User: What is the target, and where does the binder sit?

Model: It is a phage tail assembly protein from Acinetobacter, or possibly one domain of it. A nanobody sits against a helical surface and the loop that runs toward the target's C-terminus. All structures and outcomes here come from a predictive model, with no experimental check.

User: The target sequence is: MNAKTKEISLTQGFTRGELKITTITLQRPNTGHCRGLNLKDVLSFEINALAVLLPRITQPSMTSQDVYELELMDTLKIAEAITGFLENTESSPSV

The starting nanobody, numbered sequentially along its chain, is: QVQLQESGGGLVQSGGSLRLSCAASRNTDNMPFSGWYRQAPGNQRELVASILKNGISGYVDSVKGRFTISRDIAENTVYLQMNSLNPEDTAVYYCKGVLLEDLLLFSYWGKGTQVTVSS

Predicted complex (target, then binder):
């Protein structure tokens, strides 16, 4: 069963004032978090969609600029976590 | 249905190279996330490298500069080029592919391939 939240250790992370943030808590996205987003873009990890979604589901809250400036591996760690929240546990699509 | 099959593992001396392949049995155009994971005895399976559909790729620090992930869409195959191998890289390597079908994500794993790096 997928948890409601997941803590992620970022490699480079992002800056908030003088603080370097390298640990975030990510919430499982719901329909409200995806408001105004194309669901296919979210599920494909399209960067502009993530720049809207991640501010809504991260603690400490990211800004869209924080998302656009993430190191690539940090983006991939976040994408992996979102996959874990949203994946189906079946081994293949329904027939 | 998608089956993932890893190949290219084996025994190699420290400093050597291996190229892992992960062949999918079907079209991978709708695979937003794929990656290579490894599991050494007594450890949890860990992400090593991943690549998104748009070509963005990333690596854990321990393999940066030594490993390269790539994807051949025409051959439905994901590769991991592993250079400058050292004994700490010894593990079973697993391929993961995440398919997007009908707005649902489905994860598939390969069976794994052993990589052993000797001194």
């Amino acid at each position: 069963m997928n948890a409601k939240t997941k803590e992620i250790s970022l490699t480079q992370g992002f800056t908030r004032g003088e603080l370097k943030i390298t640990t975030i808590t990510l919430q499982r996205p719901n329909t409200g978090h995806c408001r105004g987003l194309n669901l296919k873009d979210v599920l494909s990890f399209e960067i502009n969609a993530l720049a809207v979604l991640l501010p809504r589901i991260t603690q400490p809250s990211m800004t869209s600029q924080d998302v656009y400036e993430l190191e690539l591996m940090d983006t991939l760690k976040i994408a992996e976590a979102i996959t874990g929240f949203l994946e189906n546990t079946e081994s293949s699509p329904s027939v | 249905q998608v089956q993932l099959q890893e190949s290219g593992g084996g025994l190699v001396q420290s400093g050597g190279s291996l190229r892992l392949s992960c062949a999918a049995s079907r079209n991978t155009d709708n695979m937003p996330f794929s990656g290579w994971y490894r599991q050494a005895p007594g450890n949890q399976r860990e992400l090593v490298a991943s690549i998104l559909k748009n070509g963005i790729s990333g690596y854990v620090d321990s393999v940066k500069g030594r490993f390269t992930i790539s994807r051949d869409i025409a051959e439905n195959t994901v590769y991991l080029q592993m250079n400058s191998l050292n004994p700490e890289d010894t593990a079973v390597y697993y391929c993961k592919g995440v398919l997007l079908e009908d707005l649902l994500l489905f994860s598939y794993w390969g069976k794994g391939t052993q990589v052993t790096v000797s001194s």

Edited positions always belong to the binder. What happens with Ser57Lys + Leu104Phe + Tyr108Arg? Ser57 in CDR2 grazes target Leu72 and Leu76. In CDR3, Leu104 brushes target Asn88, and Tyr108 has no lasting contact.

Model: The design ranks worse than the start, which remains the reference, meaning the best design so far. Lys57 still only grazes the leucines, Phe104 and Arg108 find no steady partner, and binder Phe33 loses target Ala79. The edits add bulk and charge without apparent return.

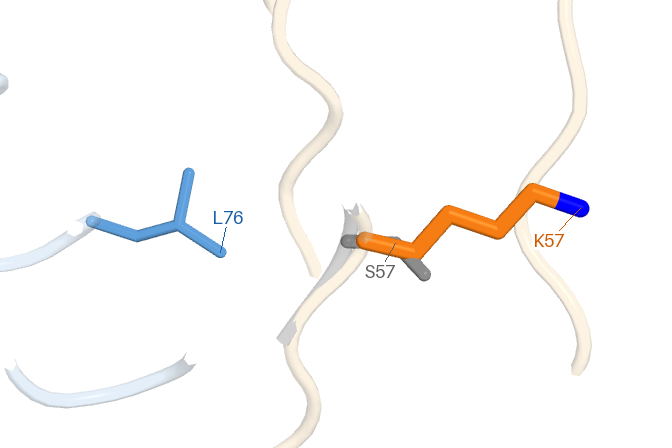
Ser57Lys near target Leu76, with the old side chain gray, the new one orange and target residues blue. In every panel, a dashed line is a polar contact in that particular model; only those that persist from model to model count as bonds in the text.

User: What about Gly58Ser + Tyr59Glu + Leu105Glu? The CDR2 pair lightly touch target Met73, with Gly58 also near Leu76. Leu105 in CDR3 packs against target Leu43 and hydrogen-bonds to Asn88 through its backbone.

Model: Predicted affinity falls sharply, and the binder can no longer be placed reliably. A charge against a hydrophobic residue is a plausible cause, though any of the edits could contribute.

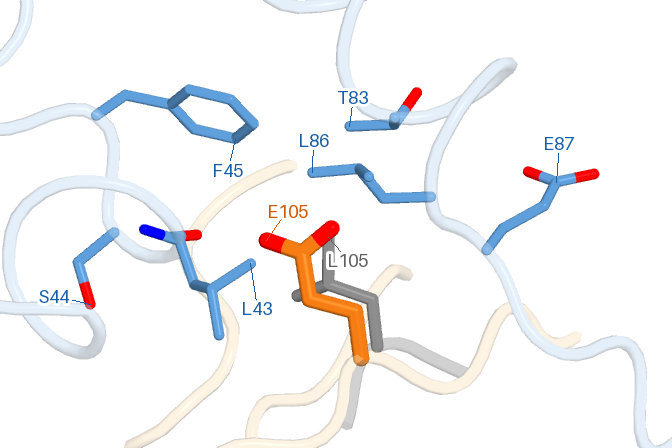
Leu105Glu among target Leu43, Phe45, Thr83 and Leu86.

User: And Leu100Val + Leu105His? Both CDR3 leucines rest on target Leu43.

Model: This is a much poorer predicted binder. Val100 keeps Leu43, while His105 reaches target Phe45, Leu86 and Glu87 and hydrogen-bonds to Thr83. However, binder Phe33 loses Ala79 and Leu103 loses Lys40. The new contacts may not repay burying a polar ring in a largely hydrophobic spot.

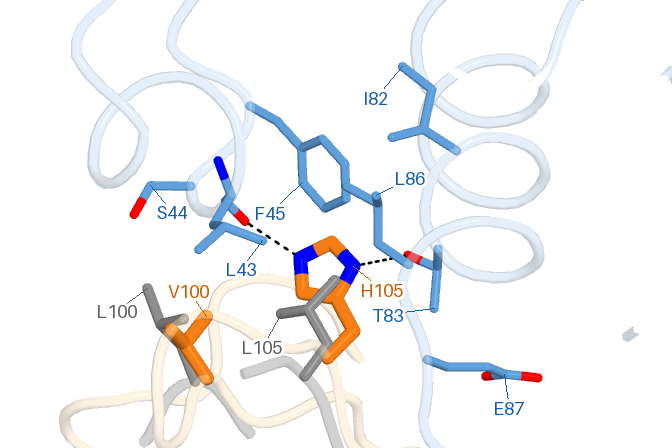
Leu105His and Leu100Val with target Leu43, Phe45, Thr83 and Leu86.

User: How does Ser50His + Leu105Met do? Ser50 in CDR2 lies against target Leu76, and Leu105 against Leu43.

Model: It underperforms badly in silico, with no dependable binding arrangement. Histidine may be too bulky or polar beside Leu76, or flexible methionine may fit less well than branched leucine.

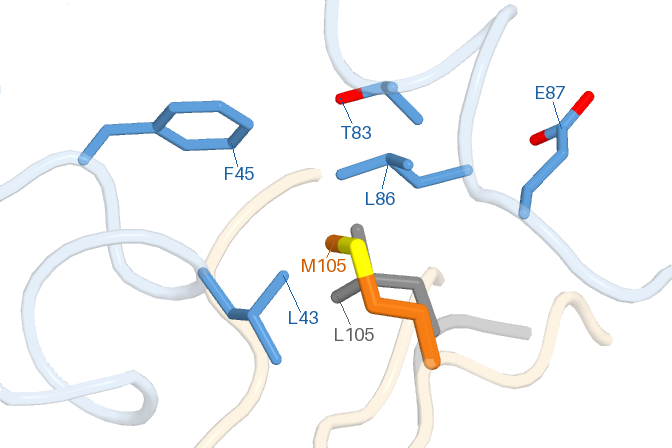
Leu105Met with target Leu43, Phe45 and Leu86.

User: What does Pro32Val do? This CDR1 proline contacts target Ser44 and Phe45.

Model: The design ranks better and becomes the reference. Val32 keeps only Ser44, while binder Ser107 adds packing against target Glu87. The local contacts don't explain the gain; removing proline's backbone restraint may let the loop settle.

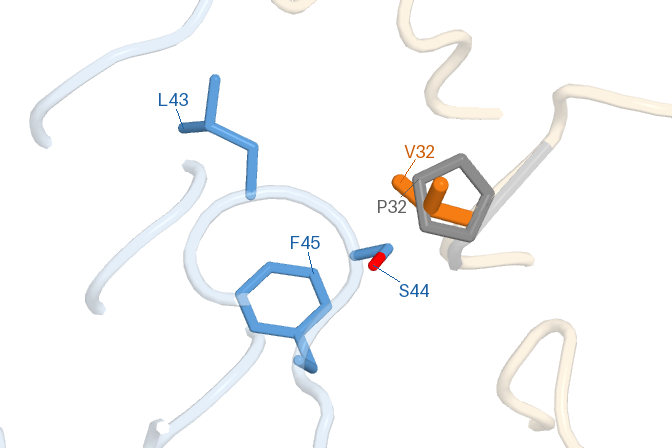
Pro32Val beside target Leu43, Ser44 and Phe45.

User: What about Leu105Glu alone? Leu105 now packs against target Leu43 and Thr83, with its backbone bonded to Asn88.

Model: Predicted affinity falls steeply. Glu105 keeps Leu43 and the Asn88 bonds but loses Thr83, and binder Ile56 loses target Ile47. Since the backbone bonds survive, the likely cost is a carboxylate in hydrophobic surroundings. This edit could by itself account for the earlier drop that included it.

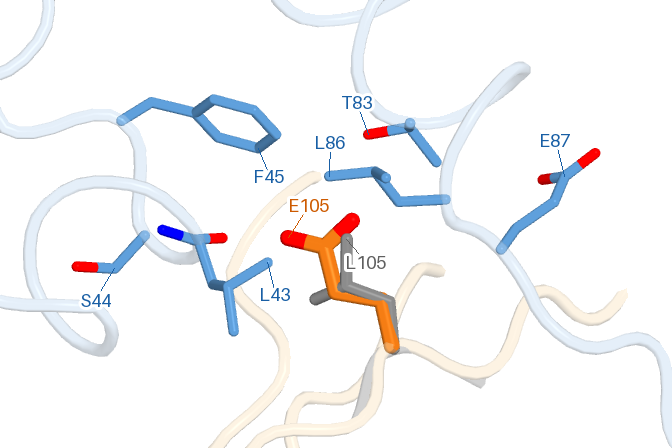
Leu105Glu with target Leu43, Thr83, Leu86 and Glu87.

User: And Val32Leu, where valine sits against target Ser44?

Model: It ranks far worse, and the complex becomes uncertain. Leucine is only one carbon larger, so the position probably has little room or favors valine's branching close to the backbone.

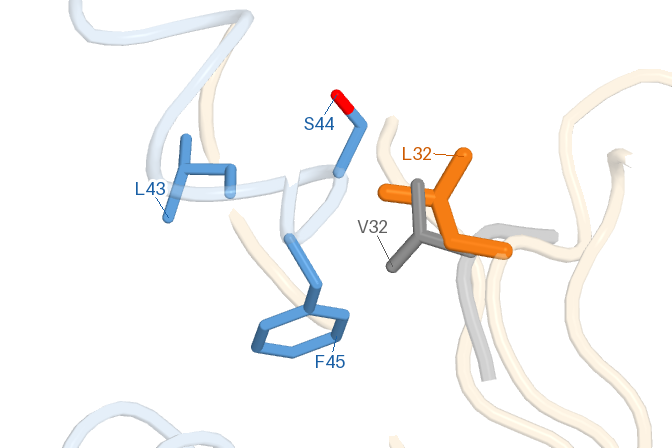
Val32Leu beside target Ser44 and Phe45.

User: What comes of Leu100Phe + Ser107Val? Leu100 touches target Leu43. Ser107 in CDR3 packs against and hydrogen-bonds to target Glu87, and pairs its backbone with Asn88.

Model: The design is a far poorer predicted binder, without a trustworthy pose. Valine lacks a hydroxyl to offer Glu87, and phenylalanine may crowd Leu43, but their effects can't be separated.

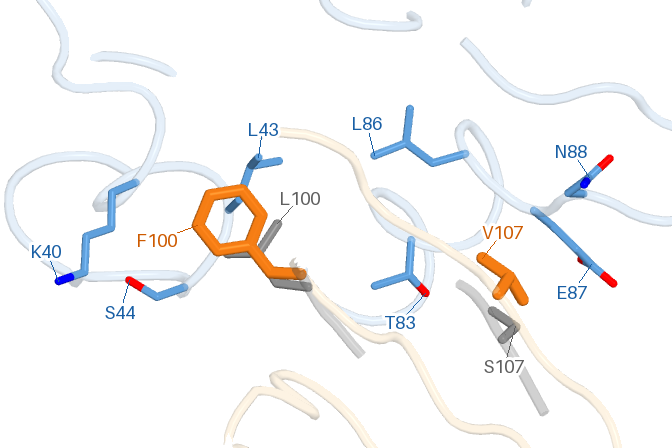
Ser107Val and Leu100Phe with target Lys40, Leu43, Glu87 and Asn88.

User: How about Asn54Ser + Val98Thr + Phe106Tyr? Asn54 in CDR2 skims target Phe45 and Ile47. In CDR3, Val98 packs against target Thr83, and Phe106 against Asn88.

Model: This outperforms the reference in silico, so all three edits carry forward. Ser54 has no steady contact, while Thr98 and Tyr106 keep their partners. Binder Leu103 gains target Leu39 and Leu105 gains Leu86, though Ile56 loses Ile47. Adding hydroxyls with little change of shape may suit these polar partners, but no single edit can take the credit.

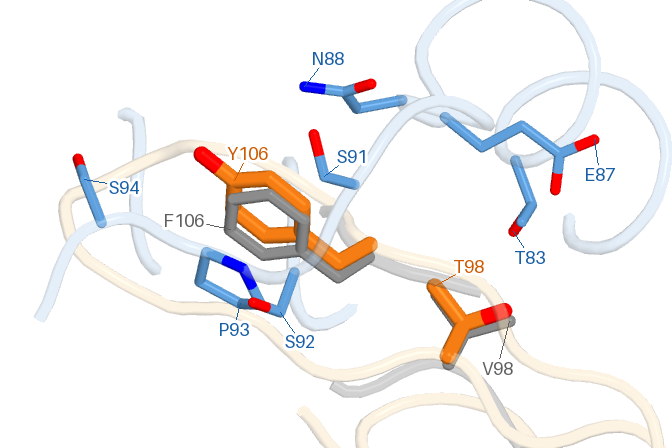
Phe106Tyr and Val98Thr with target Thr83, Glu87, Asn88 and Pro93.

User: What happens with Leu52Tyr + Leu103Val + Tyr106Val? Leu52 in CDR2 contacts target Phe45 and Leu76, Leu103 in CDR3 contacts Leu39 and Lys40, and Tyr106 contacts Asn88.

Model: It ranks much worse, with no convincing placement. Tyrosine may overfill the space at Phe45 and Leu76, while the shorter valines may fall short of their partners.

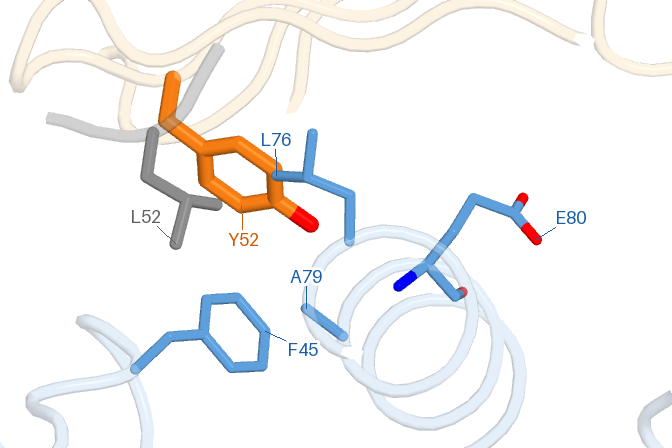
Leu52Tyr among target Phe45, Leu76, Ala79 and Glu80.

User: And Ile56Thr + Asp102Glu? Ile56 in CDR2 leans on target Leu72, and Asp102 in CDR3 has no regular partner.

Model: Predicted affinity is about unchanged, so the reference stays. Thr56 only brushes Leu72 and Leu76, and Glu102 remains free. Packing at position 56 seems to contribute little.

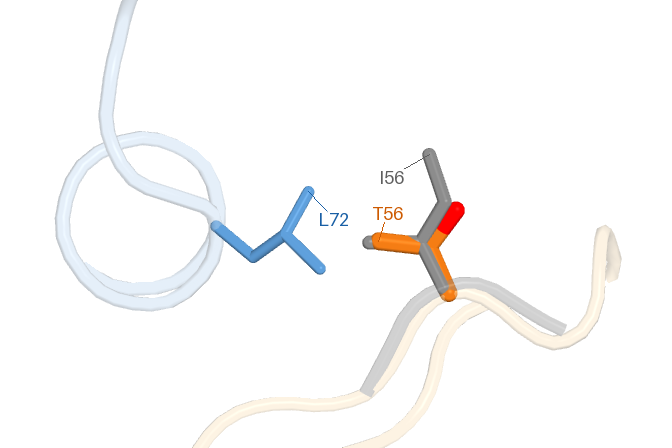
Ile56Thr near target Leu72.

User: What about Ser50Ile + Tyr108Asn? Ser50 now only grazes target Leu76, and Tyr108 makes no stable contact.

Model: Predicted affinity rises, and this becomes the reference. Ile50 packs against Leu76, a natural hydrophobic match. Asn108 hydrogen-bonds to target Glu90 and Ser91. Binder Gln1 and Tyr106 also gain Glu90, and Tyr94 gains Pro93, while Phe33 loses Ala79. Either edit could be responsible.

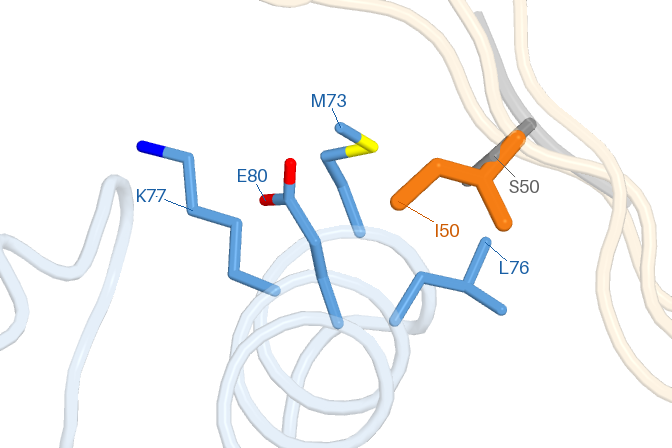
Ser50Ile with target Met73, Leu76, Lys77 and Glu80.

User: How does Tyr59Phe fare? The tyrosine just reaches target Met73.

Model: It ranks about level and isn't kept. Phe59 makes the same glancing contact, so the hydroxyl appears unimportant.

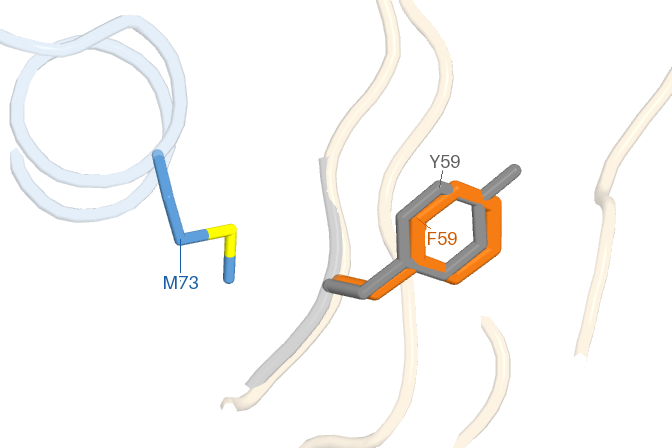
Tyr59Phe near target Met73.

User: What about Ile56Ala + Leu100Phe + Ser107Pro? Ile56 now contacts target Leu76, and Leu100 contacts Lys40 and Leu43. Ser107 hydrogen-bonds to Glu87 and pairs its backbone with Asn88 and Glu90.

Model: The design underperforms by a wide margin in silico. Ala56 loses contact, Phe100 keeps only Leu43, and Pro107 packs against Glu87 with none of serine's hydrogen bonds. Binder Thr98 gains a bond to Glu87, but Gln1, Val32 and Tyr94 lose their target contacts. Proline has neither a hydroxyl nor a backbone NH, making it a strong suspect, though Phe100 also featured in an earlier large drop.

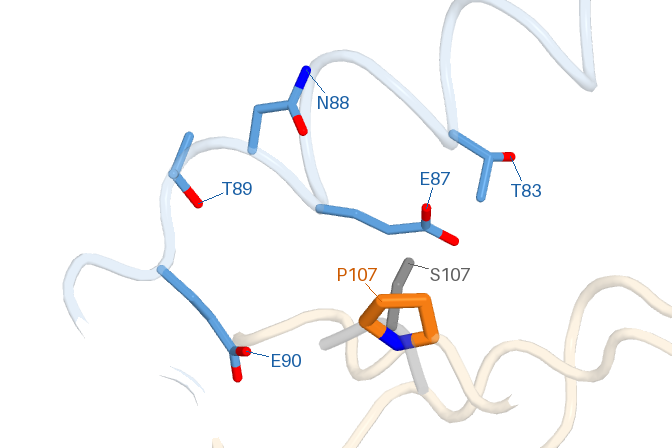
Ser107Pro with target Glu87, Asn88, Thr89 and Glu90.

User: And Ile56Val + Gly58Trp? Ile56 rests on target Leu76, while Gly58 skirts Met73 and Leu76.

Model: It is a much poorer predicted binder, and its position on the target is unresolved. Similarly sized threonine is tolerated at 56, so the likelier problem is tryptophan crowding the target helix.

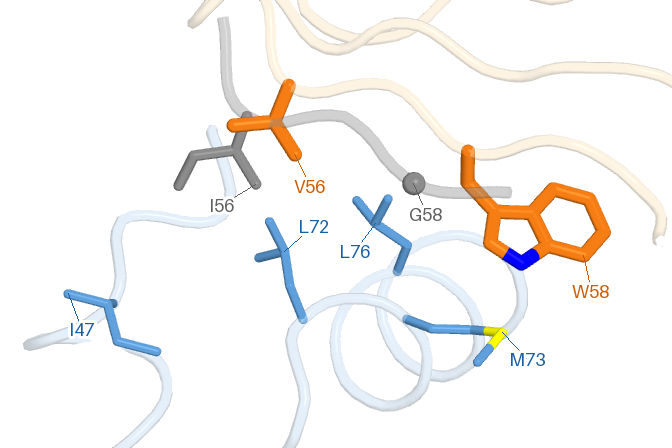
Gly58Trp and Ile56Val with target Ile47, Leu72, Met73 and Leu76.

User: What does Phe33Pro + Leu104Tyr do? Phe33 in CDR1 packs against target Phe45 and Glu80, and Leu104 lightly touches Asn88.

Model: Predicted affinity falls a long way, and no reliable complex emerges. Proline removes an aromatic contact and restricts the backbone, which probably matters more than the peripheral change at 104.

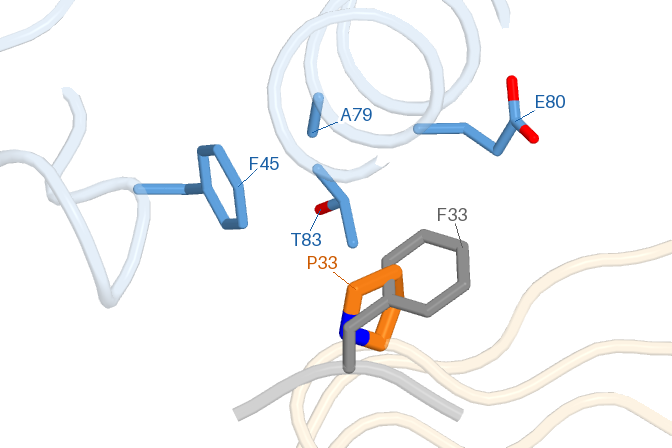
Phe33Pro with target Phe45, Ala79, Glu80 and Thr83.

User: How about Ile56Asp + Asn108Tyr? Ile56 touches target Leu76, and Asn108 hydrogen-bonds to Glu90 and Ser91.

Model: The design ranks about the same, and the reference holds. Asp56 contacts Leu72, while Tyr108 only skims Ser92 and Pro93. Binder Gln1 loses Glu90, Tyr94 loses Pro93 and Leu105 loses Glu87. Restoring tyrosine seems to cost little, suggesting that Ile50 supplies the earlier gain, unless Asp56 compensates here.

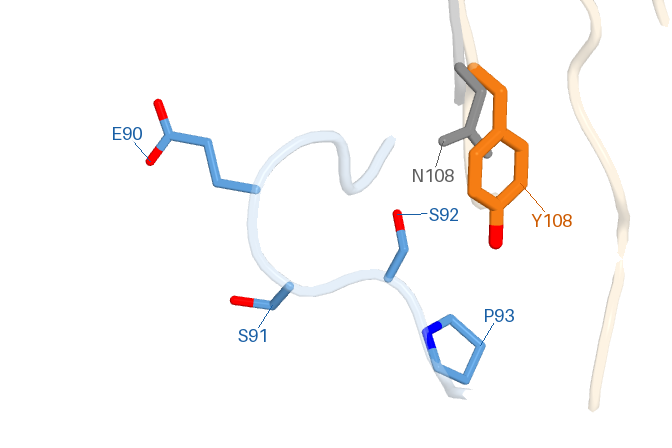
Asn108Tyr with target Glu90, Ser91, Ser92 and Pro93.

User: What happens with Gly58Met + Tyr59Ile + Thr98Gln? Gly58 and Tyr59 sit at the edge of target Met73, and Thr98 packs against Thr83.

Model: It ranks far worse, with no well-defined pose. Every replacement of Gly58 so far accompanies a large drop, hinting at limited room, although each comes with other edits. The longer Gln98 could also fit poorly.

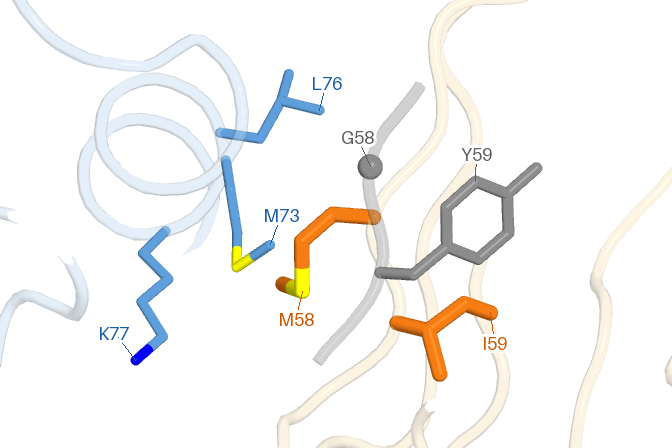
Gly58Met and Tyr59Ile with target Met73, Leu76 and Lys77.

User: And Asn108Ser, at the residue bonded to target Glu90 and Ser91?

Model: Predicted affinity holds roughly steady, and the edit isn't kept. Ser108 merely brushes Glu90, binder Tyr106 loses Glu90, and Trp109 loses its backbone pairing with Ser91. Asparagine's bonds appear dispensable, perhaps because water competes well for this polar stretch.

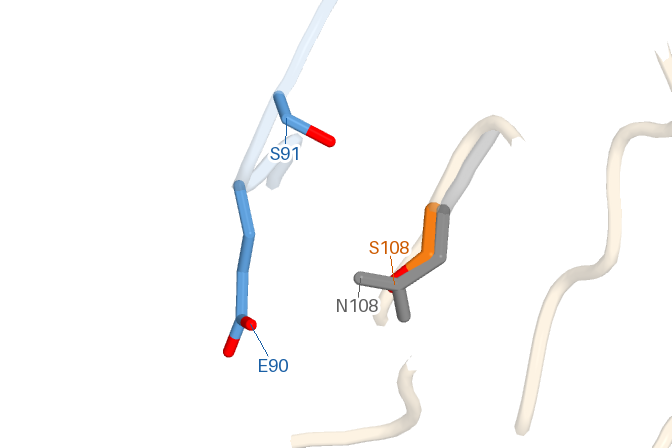
Asn108Ser beside target Glu90 and Ser91.

User: Which design is best overall?

Model: The one carrying Pro32Val + Ser50Ile + Asn54Ser + Val98Thr + Phe106Tyr + Tyr108Asn. It ranks far better than the start, and its interface is predicted with confidence.

Its sequence is: QVQLQESGGGLVQSGGSLRLSCAASRNTDNMVFSGWYRQAPGNQRELVAIILKSGISGYVDSVKGRFTISRDIAENTVYLQMNSLNPEDTAVYYCKGTLLEDLLLYSNWGKGTQVTVSS

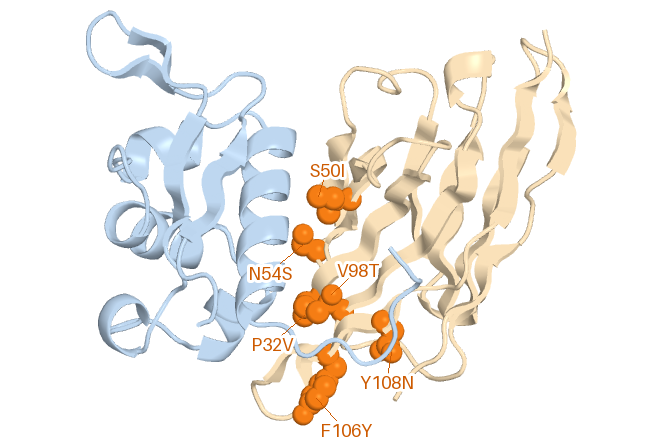
The final complex, with the target pale blue, the binder pale orange and side chains that differ from the start as orange spheres.

User: What does this target want from a binder?

Model: The predictions favor closely fitted hydrophobic side chains on the helical surface. Binder Leu100, Leu103 and Leu105 cover the patch formed by target Leu39, Lys40, Leu43 and Leu86. Ile50 and Leu52 meet Leu76, Leu52 and aromatic Phe33 meet Phe45, and compact Val32 fits against Ser44.

Polar partners are favored for the target's glutamates and C-terminal loop. Binder Tyr37 hydrogen-bonds to Glu80 and Lys96 forms a salt bridge with Glu87, though neither is tested by an edit. Ser107 offers its hydroxyl to Glu87, and the backbones of Leu105 and Ser107 pair with the loop at Asn88 and Glu90. Thr98 against Thr83 and Tyr106 against Asn88 belong to a favored combination. Positions 56 and 108 accept varied side chains, and 59 accepts either tyrosine or phenylalanine.

The clearest things to avoid are glutamate at 105 and leucine at 32. On evidence from combined edits, the predictions also disfavor other replacements of Leu105 or Gly58, aromatic rings at 52 or 100, proline at 33, and loss of serine at 107. Throughout, a good chemical and steric fit appears to matter more than extra contacts.